# Nanobody variants against glycine cleavage system H protein

The target is glycine cleavage system H protein, and the binder is a nanobody (VHH). All structures and binding outcomes here come from computation, not measurement.

Target sequence: MGNPIDRKYTKEHEWIKIDGDIAIVGITDFAQDQLTDVVFVELPEVGKQVDQNGNLCVVESVKSVSDIFSPISGEIVEVNRTLEDSPVLINNEPFEGGWIVKLKVNNETELDQLMTSEEYNKFLAGIE

Starting design: QLQLVESGGGLVQPGGSLRLSCEASGFTVSTNAMAWYRQAPGKQRELVAFISKKGGTKYADSVKGRFTISRDNAKNTVYLQMNSLRPEDTAIYYCAKINSGRIGGGKPYWGKGTPVTVSS

Here is the predicted structure of the unmutated complex.
């Protein structure tokens, strides 16, 4: 039950998985556990341009309202509309059905700044 | 200094109505997610109604269609209109400011609560 090796991670507990020129973004199992029950996701508009570490969206839970930041710069090309009706997918399937947005990748060098699964696991152990 | 002051609770008969108020100071309700929770004797505190920063609302299934959360930004106040009250709605009702920030930060800021008793 670890953090998948097929993607990169941020210190703000986002993950990003590259599929061609499209990047898929979500939040980790650790993140959803910290949030507890997700109640509402403020999805961004398709077509919006975001900067690396810029505000991507807001996830609202019974415990907190949390900003989600973009791991890379890019244009939002798709959002997970299922989260409008079933925001708990973020809790139940954070790495699968709980994805939040898809971005068009502009600058692959930004990925070099992100953590591998192993680095993220080490990061988590250090913040306990 | 943050404060949440609830009012409007009391004793009401089944089928009756109450409007709870939560006056906030030290922050602006219009730019924060706010919620009403309740805690019945011997039970855990549970979400009743939620209003997002942008005005989207969500309700517990047990209160949908009977309760309405709203806010008056000019008065910096959040309301819970409770209609068709039932004995199972008896609880202490708490206003909460849902904190914003990074993941892993903070707990809700709670008011002191206002008791509601629904009884014949």
């Amino acid at each position: 039950m670890g953090n998948p090796i097929d993607r990169k991670y941020t210190k703000e507990h986002e993950w990003i998985k590259i599929d061609g020129d499209i990047a898929i973004v979500g939040i980790t199992d650790f993140a959803q556990d910290q949030l507890t029950d997700v109640v509402f996701v403020e999805l961004p508009e398709v077509g919006k341009q975001v900067d690396q570490n810029g505000n991507l969206c807001v996830v609202e839970s019974v415990k907190s309202v949390s900003d989600i930041f973009s791991p890379i710069s890019g244009e939002i090309v798709e959002v997970n509309r299922t989260l409008e009706d079933s925001p708990v997918l973020i809790n139940n399937e954070p790495f699968e059905g709980g994805w939040i947005v898809k971005l068009k990748v502009n600058n692959e060098t930004e990925l070099d700044q992100l953590m591998t699964s192993e680095e993220y696991n080490k990061f988590l152990a250090g913040i306990e | 200094q943050l404060q949440l002051v609830e009012s409007g609770g009391g004793l009401v008969q089944p089928g009756g109505s109450l409007r709870l108020s939560c006056e906030a100071s030290g922050f602006t309700v219009s730019t924060n997610a706010m919620a009403w929770y309740r805690q019945a004797p011997g039970k855990q505190r549970e979400l009743v109604a939620f209003i997002s920063k942008k005005g989207g609302t969500k309700y517990a299934d047990s209160v949908k269609g009977r309760f309405t959360i709203s806010r008056d930004n000019a008065k910096n106040t959040v309301y819970l209109q409770m209609n068709s009250l039932r004995p199972e709605d008896t609880a202490i009702y708490y206003c909460a400011k849902i904190n914003s920030g990074r993941i892993g930060g903070g707990k809700p800021y709670w008011g002191k609560g206002t008791p509601v008793t629904v009884s014949s």

Residues are numbered sequentially along each chain, not by an antibody scheme. The starting design sits on the target mainly through two loops, CDR2 and CDR3. CDR2 faces the target's strands: binder Phe50 lies against target Val39 and Glu60, Ser52 against target Phe40, and Lys58 against target Val39, while Lys54 forms a salt bridge with target Glu42.

In CDR3, Ile98 rests on target Ser64 and Val65. Binder Asn99 and Gly101 make backbone hydrogen bonds with target Val65, and Gly101 also with target Asp67. Binder Arg102 pairs with target Glu12, Ile103 sits among target His13, Ala31 and Ile68, and Pro108 meets target Lys63. From the framework, Tyr37 hydrogen-bonds to the backbone of target Val62.

Every substitution is in the binder, and each variant is compared with the running best, initially the starting design.

1. Lys54→Tyr, in CDR2, is predicted to be neutral. Tyrosine still lies against target Glu42 but replaces the salt bridge with a hydrogen bond, which suggests that a positive charge is dispensable at this position. The starting design remains the running best.

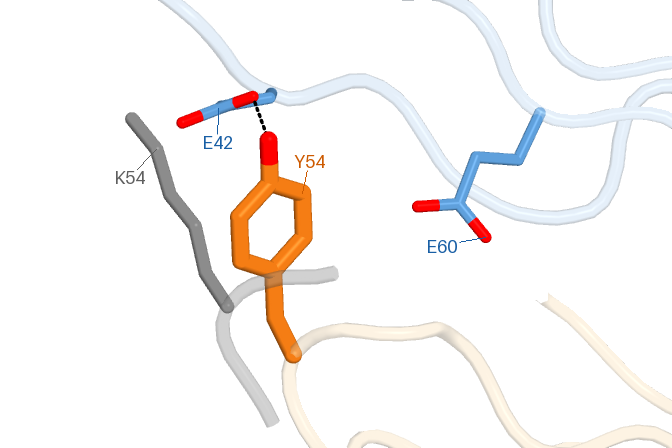
Lys54→Tyr beside target Glu42 and Glu60, with the old side chain in gray, the new one in orange and target residues in blue. The close-ups each come from a single predicted structure, whose polar contacts are dashed; only those that persist from model to model count as bonds in the text.

2. Ser100→Tyr, in CDR3, is expected to enhance affinity. Serine only grazes target Val65, whereas tyrosine packs against target Val65 and Asp67 and hydrogen-bonds to the latter. Its long ring and terminal hydroxyl plausibly suit this mixed nonpolar and acidic patch. Elsewhere, binder Lys53 gains a salt bridge with target Glu42, Gly101 shifts a backbone hydrogen bond from target Asp67 to Ser66, and Ile103 trades target Ile68 for Gln34. This variant becomes the running best.

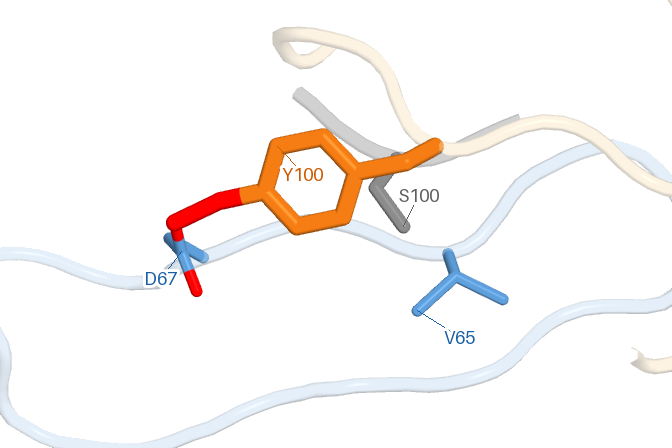
Ser100→Tyr with target Val65 and Asp67.

3. With Arg102→Val, in CDR3, the design is predicted to bind far worse. Arginine forms a salt bridge with target Glu12 that a short, uncharged valine cannot make. That is a likely cause, but the variant cannot be placed reliably on the target, so its contacts are unknown. Arg102 stays.

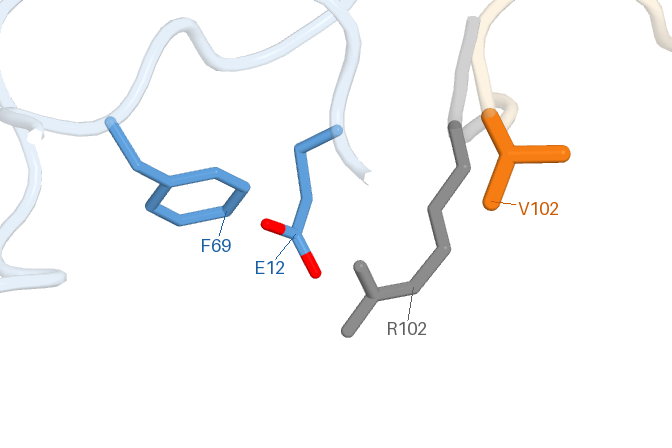
Arg102→Val with target Glu12 and Phe69.

4. The CDR3 variant Lys107→Gly ranks about the same as the running best. Lysine has no lasting contact with the target, and glycine only brushes target Lys63, so this side chain seems to contribute little. The substitution is not carried forward.

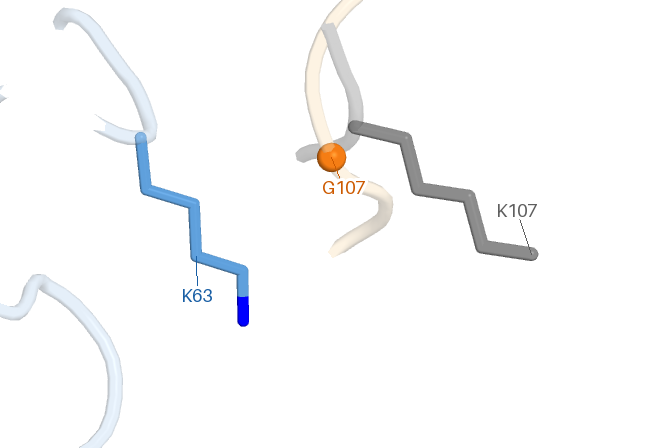
Lys107→Gly with target Lys63.

5. Arg102→Phe is expected to reduce affinity greatly. The ring makes only glancing contact with target Glu12 and Ser66, and the salt bridge is gone, as is the one between binder Lys53 and target Glu42. Binder Lys58 gains contacts with target Phe40 and the Glu84 backbone, apparently too little to compensate. Taken with valine, this suggests that nonpolar bulk cannot replace the charge, and Arg102 is kept.

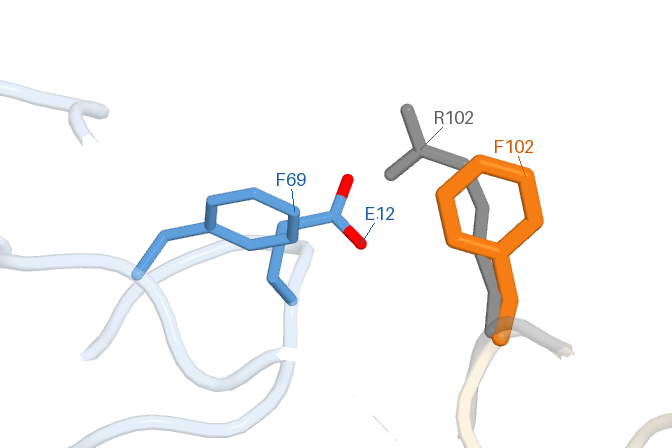
Arg102→Phe with target Glu12 and Phe69.

6. A variant carrying Gly101→Leu, in CDR3, is expected to be a much weaker binder. The glycine backbone hydrogen-bonds to target Val65 and Ser66, bringing the loop close to that strand. No dependable bound arrangement emerges for leucine, so crowding by its bulky side chain is only an inference. The running best is unchanged.

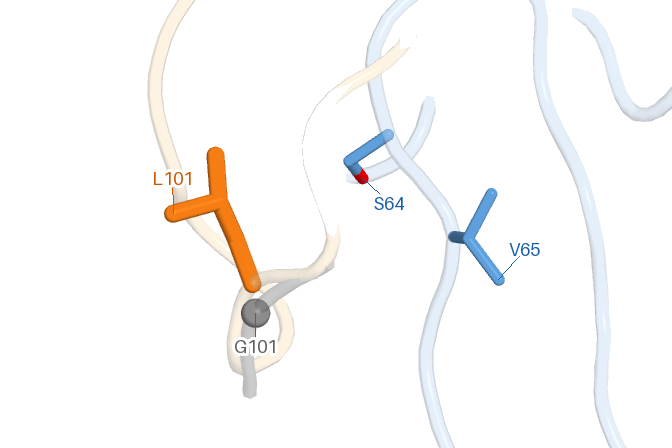
Gly101→Leu with target Ser64 and Val65.

7. Tyr100→Asn, in CDR3, is predicted to be deleterious. Asparagine still rests on target Val65 but loses both the packing and the hydrogen bond with target Asp67. Although it can donate hydrogen bonds, it probably lacks tyrosine's reach and surface area. Tyr100 stays.

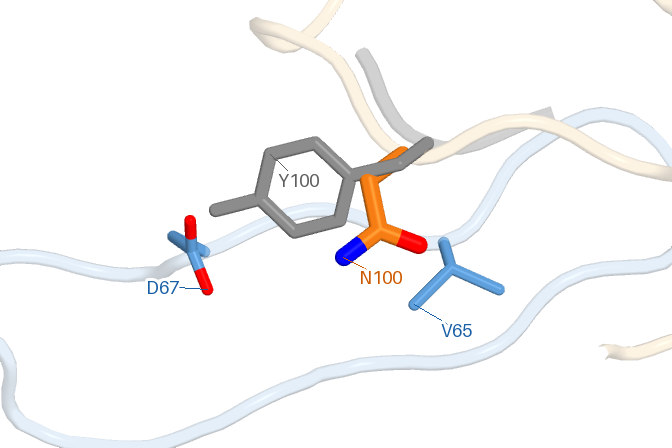
Tyr100→Asn with target Val65 and Asp67.

8. Gly101→Ser ranks better and becomes the running best. Serine preserves the backbone hydrogen bonds to target Val65 and Ser66, while binder Phe50 gains contact with target Phe40 and binder Ile103 leaves target Gln34. These contacts do not clearly explain the gain. Serine may restrain the loop more than glycine does while avoiding leucine's bulk.

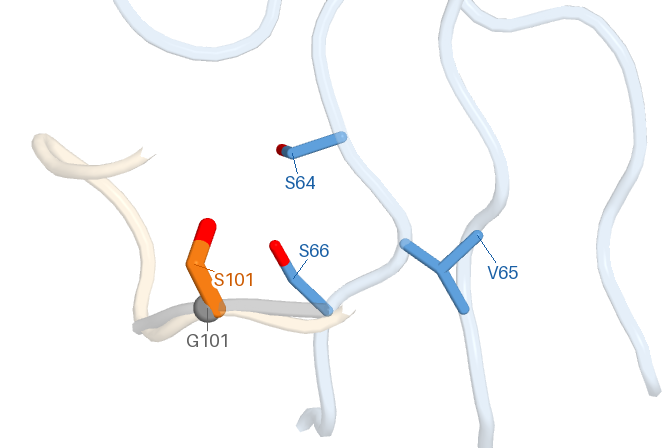
Gly101→Ser with target Ser64, Val65 and Ser66.

9. In CDR2, Thr57→Phe is expected to leave affinity about the same. Threonine only skims target Phe40, and phenylalanine finds no stable partner on the target. Binder Phe50 also loses its contact with Phe40, at no apparent cost. Thr57 is retained.

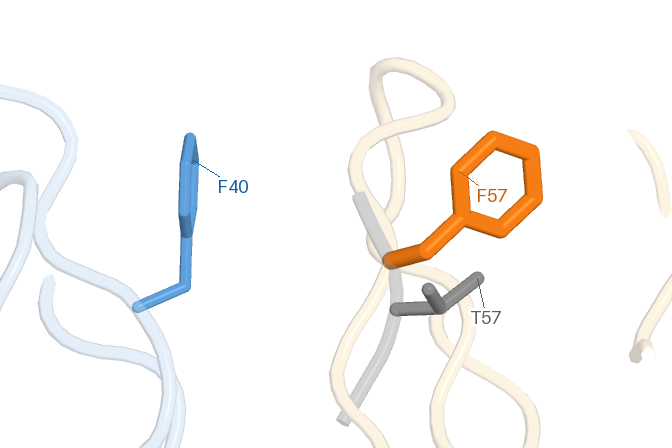
Thr57→Phe with target Phe40.

10. Lys58→Ile, in CDR2, is predicted to bind worse. Isoleucine keeps lysine's contact with target Val39 and adds target Phe40. Binder Ile98 also gains target Val65, but framework Leu47 loses target Val62. That loss, or the removal of a flexible, charged side chain near an acidic target, may outweigh the added packing. Lys58 stays.

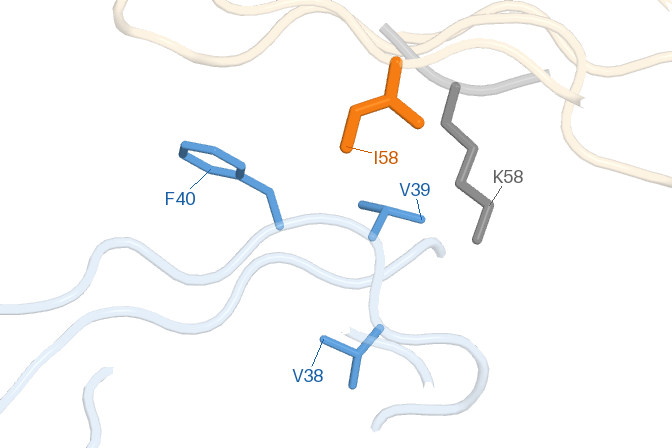
Lys58→Ile with target Val38, Val39 and Phe40.

11. The CDR2 substitution Ser52→Met is expected to reduce affinity. Both side chains lie against target Phe40, but with methionine, binder Phe50 loses that ring and binder Lys53 loses its salt bridge with target Glu42. The longer side chain probably displaces its neighbours, and it is not kept.

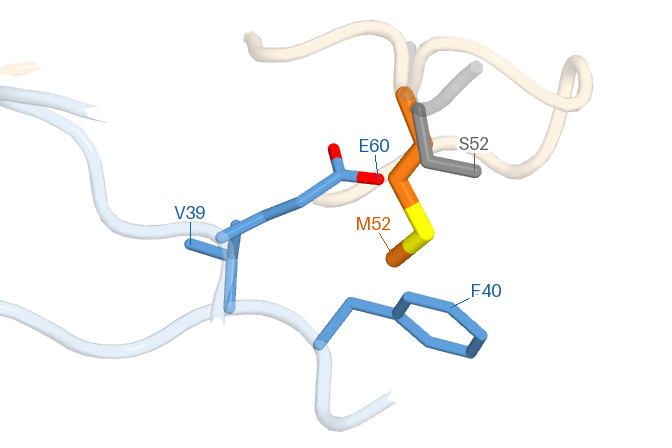
Ser52→Met with target Val39, Phe40 and Glu60.

12. Ile98→Gly, in CDR3, ranks far worse. Isoleucine rests on target Ser64, whereas the glycine variant has no trustworthy placement on the target. Removing the branched side chain may both leave a gap and loosen the loop just before its backbone hydrogen bonds. Ile98 is retained.

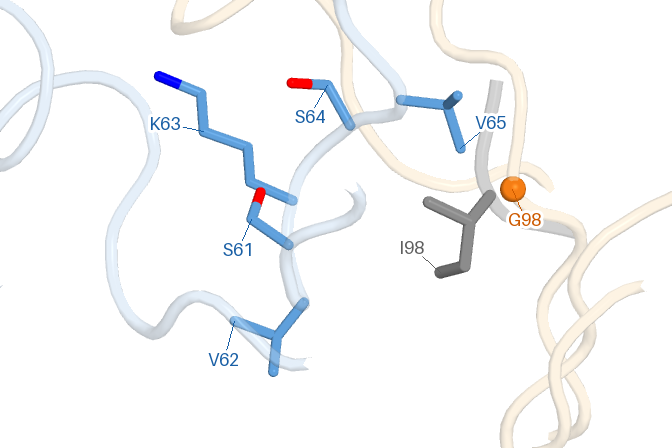
Ile98→Gly laid onto the earlier design's pose, with target Ser61 through Val65.

13. With Gly56→Asn, in CDR2, the design is expected to be a weaker binder. Neither residue makes much contact with target Phe40, yet binder Phe50 and Ser52 both lose their packing on it. New contacts from Phe50 to target Val62 and from binder Lys58 to target Asp37, the latter a salt bridge, do not appear to compensate. A side chain here may reshape the loop, and Gly56 stays.

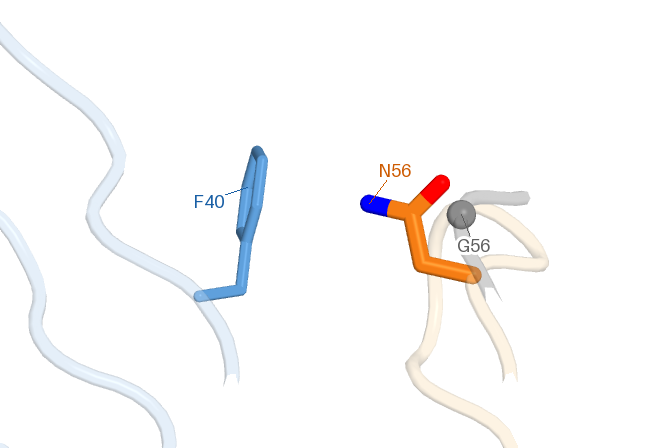
Gly56→Asn with target Phe40.

14. Lys53→Arg, in CDR2, is predicted to be beneficial. Arginine keeps the salt bridge with target Glu42 and adds packing against target Val58, Glu60 and Val65, plus a backbone hydrogen bond to Glu60. Its greater length and flat guanidinium group probably let it cover more of the strands with the same charge. This variant becomes the running best.

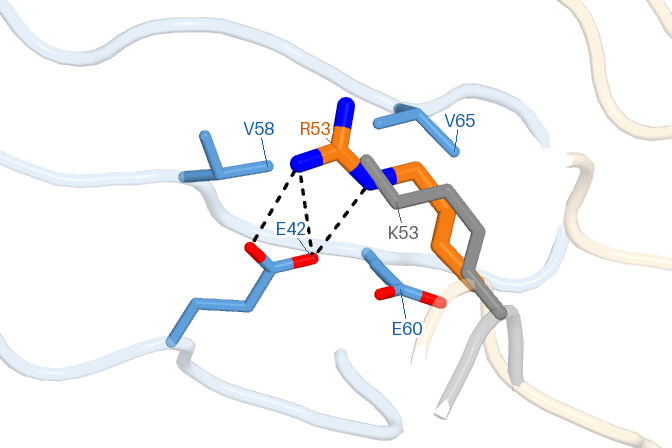
Lys53→Arg with target Glu42, Val58, Glu60 and Val65.

15. Asn99→Gln, in CDR3, ranks about level with the running best. Both residues hydrogen-bond to target Val65 backbone to backbone, which likely explains why lengthening the side chain matters little. Asn99 is kept.

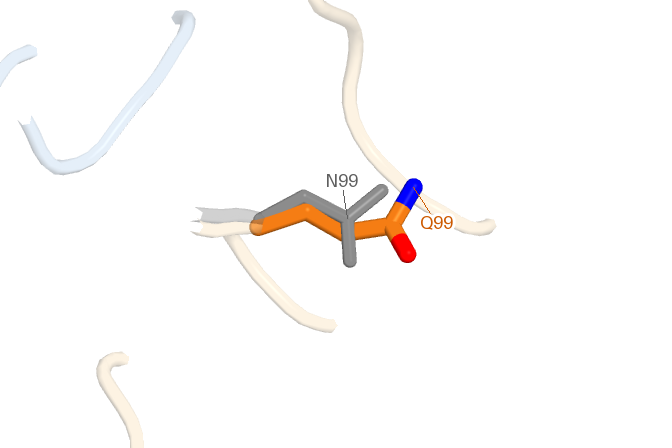
Asn99→Gln, with no target residue close enough to be drawn.

16. The variant with Gly56→Tyr is predicted to bind worse. Tyrosine packs against target Phe40, which glycine hardly reaches, but binder Phe50 and Ser52 lose that ring and binder Lys54 comes away from target Glu42. As with asparagine, the added side chain seems to disturb the rest of CDR2. Gly56 again stays.

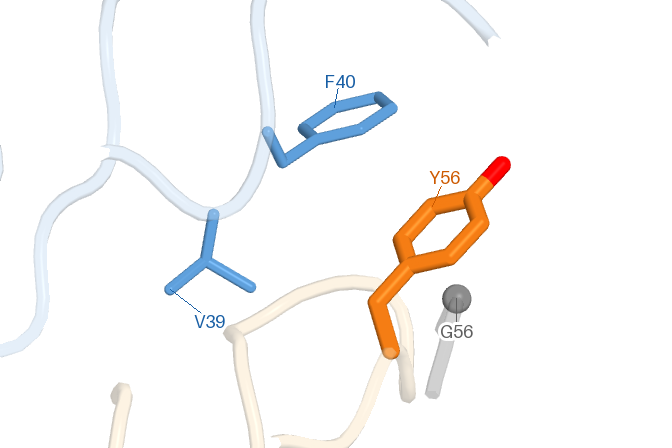
Gly56→Tyr with target Val39 and Phe40.

17. Lys58→Arg is predicted to be neutral. In the running best, lysine now lies against target Val39 and Phe40 and hydrogen-bonds to the Val39 backbone. Arginine gives up the Val39 packing but adds a hydrogen bond to the backbone of target Glu84, apparently an even trade. Lys58 is retained.

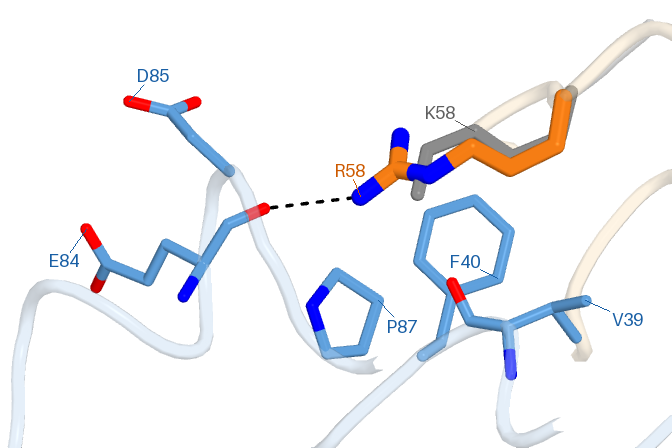
Lys58→Arg with target Val39, Phe40, Glu84, Asp85 and Pro87.

18. Ile103→Phe, in CDR3, is expected to reduce affinity. Isoleucine sits among target His13, Ala31 and Leu35, and phenylalanine keeps these while adding target Gln34 and Ile68. The contacts do not explain the decline, though the rigid ring may fit this pocket with some strain. Ile103 stays.

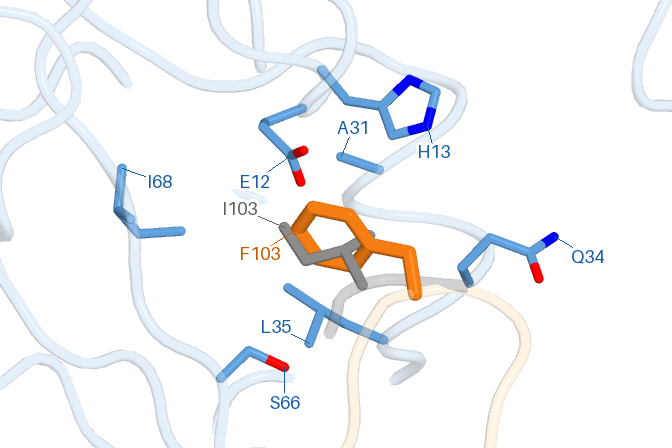
Ile103→Phe with target residues including His13, Ala31, Gln34, Leu35 and Ile68.

The best design overall is variant 14, which carries Lys53→Arg, Ser100→Tyr and Gly101→Ser. It ranks far better than the starting design, and its interface is predicted with moderate confidence.

Final design: QLQLVESGGGLVQPGGSLRLSCEASGFTVSTNAMAWYRQAPGKQRELVAFISRKGGTKYADSVKGRFTISRDNAKNTVYLQMNSLRPEDTAIYYCAKINYSRIGGGKPYWGKGTPVTVSS

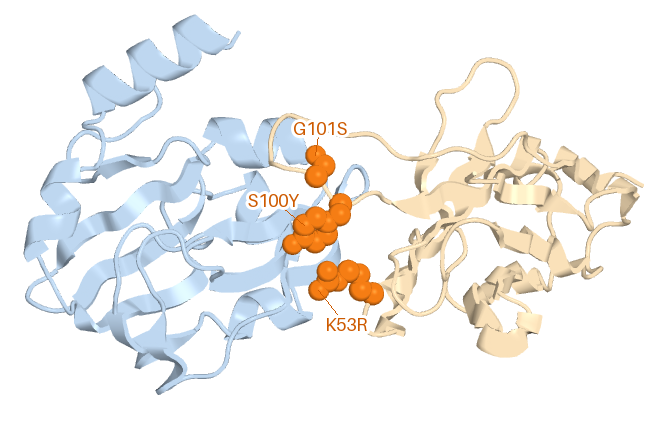
The whole final complex, with the target in pale blue, the binder in pale orange and the side chains that differ from the start as orange spheres.

For this target, the predictions favor a CDR3 whose backbone, at binder positions 99 and 101, lies against target Val65 and Ser66. They prefer a small residue at 101, with serine ahead of glycine, and a tyrosine at 100 that reaches target Asp67. On either side, they favor the branched Ile98 against target Ser64, the positive Arg102 facing target Glu12, and the aliphatic Ile103 among target His13, Ala31 and Leu35.

In CDR2, they favor arginine at 53, pairing with target Glu42 while covering the neighbouring strands. Around target Val39 and Phe40, they favor a small Ser52, glycine at 56 and a long, positive lysine or arginine at 58. Binder Tyr37, Leu47, Phe50 and Pro108 also line the interface, but their preferences are untested. Binder positions 54, 57, 99 and 107 each tolerate the one substitution tried.

The predictions weigh most heavily against a nonpolar residue at binder position 102, bulk at 101 and loss of the side chain at 98. They also disfavor enlarging 52, 56 or 103, shortening Tyr100, and placing isoleucine at 58. Added packing alone is a poor guide here, because a side chain that touches more of the target can cost its neighbours their contacts.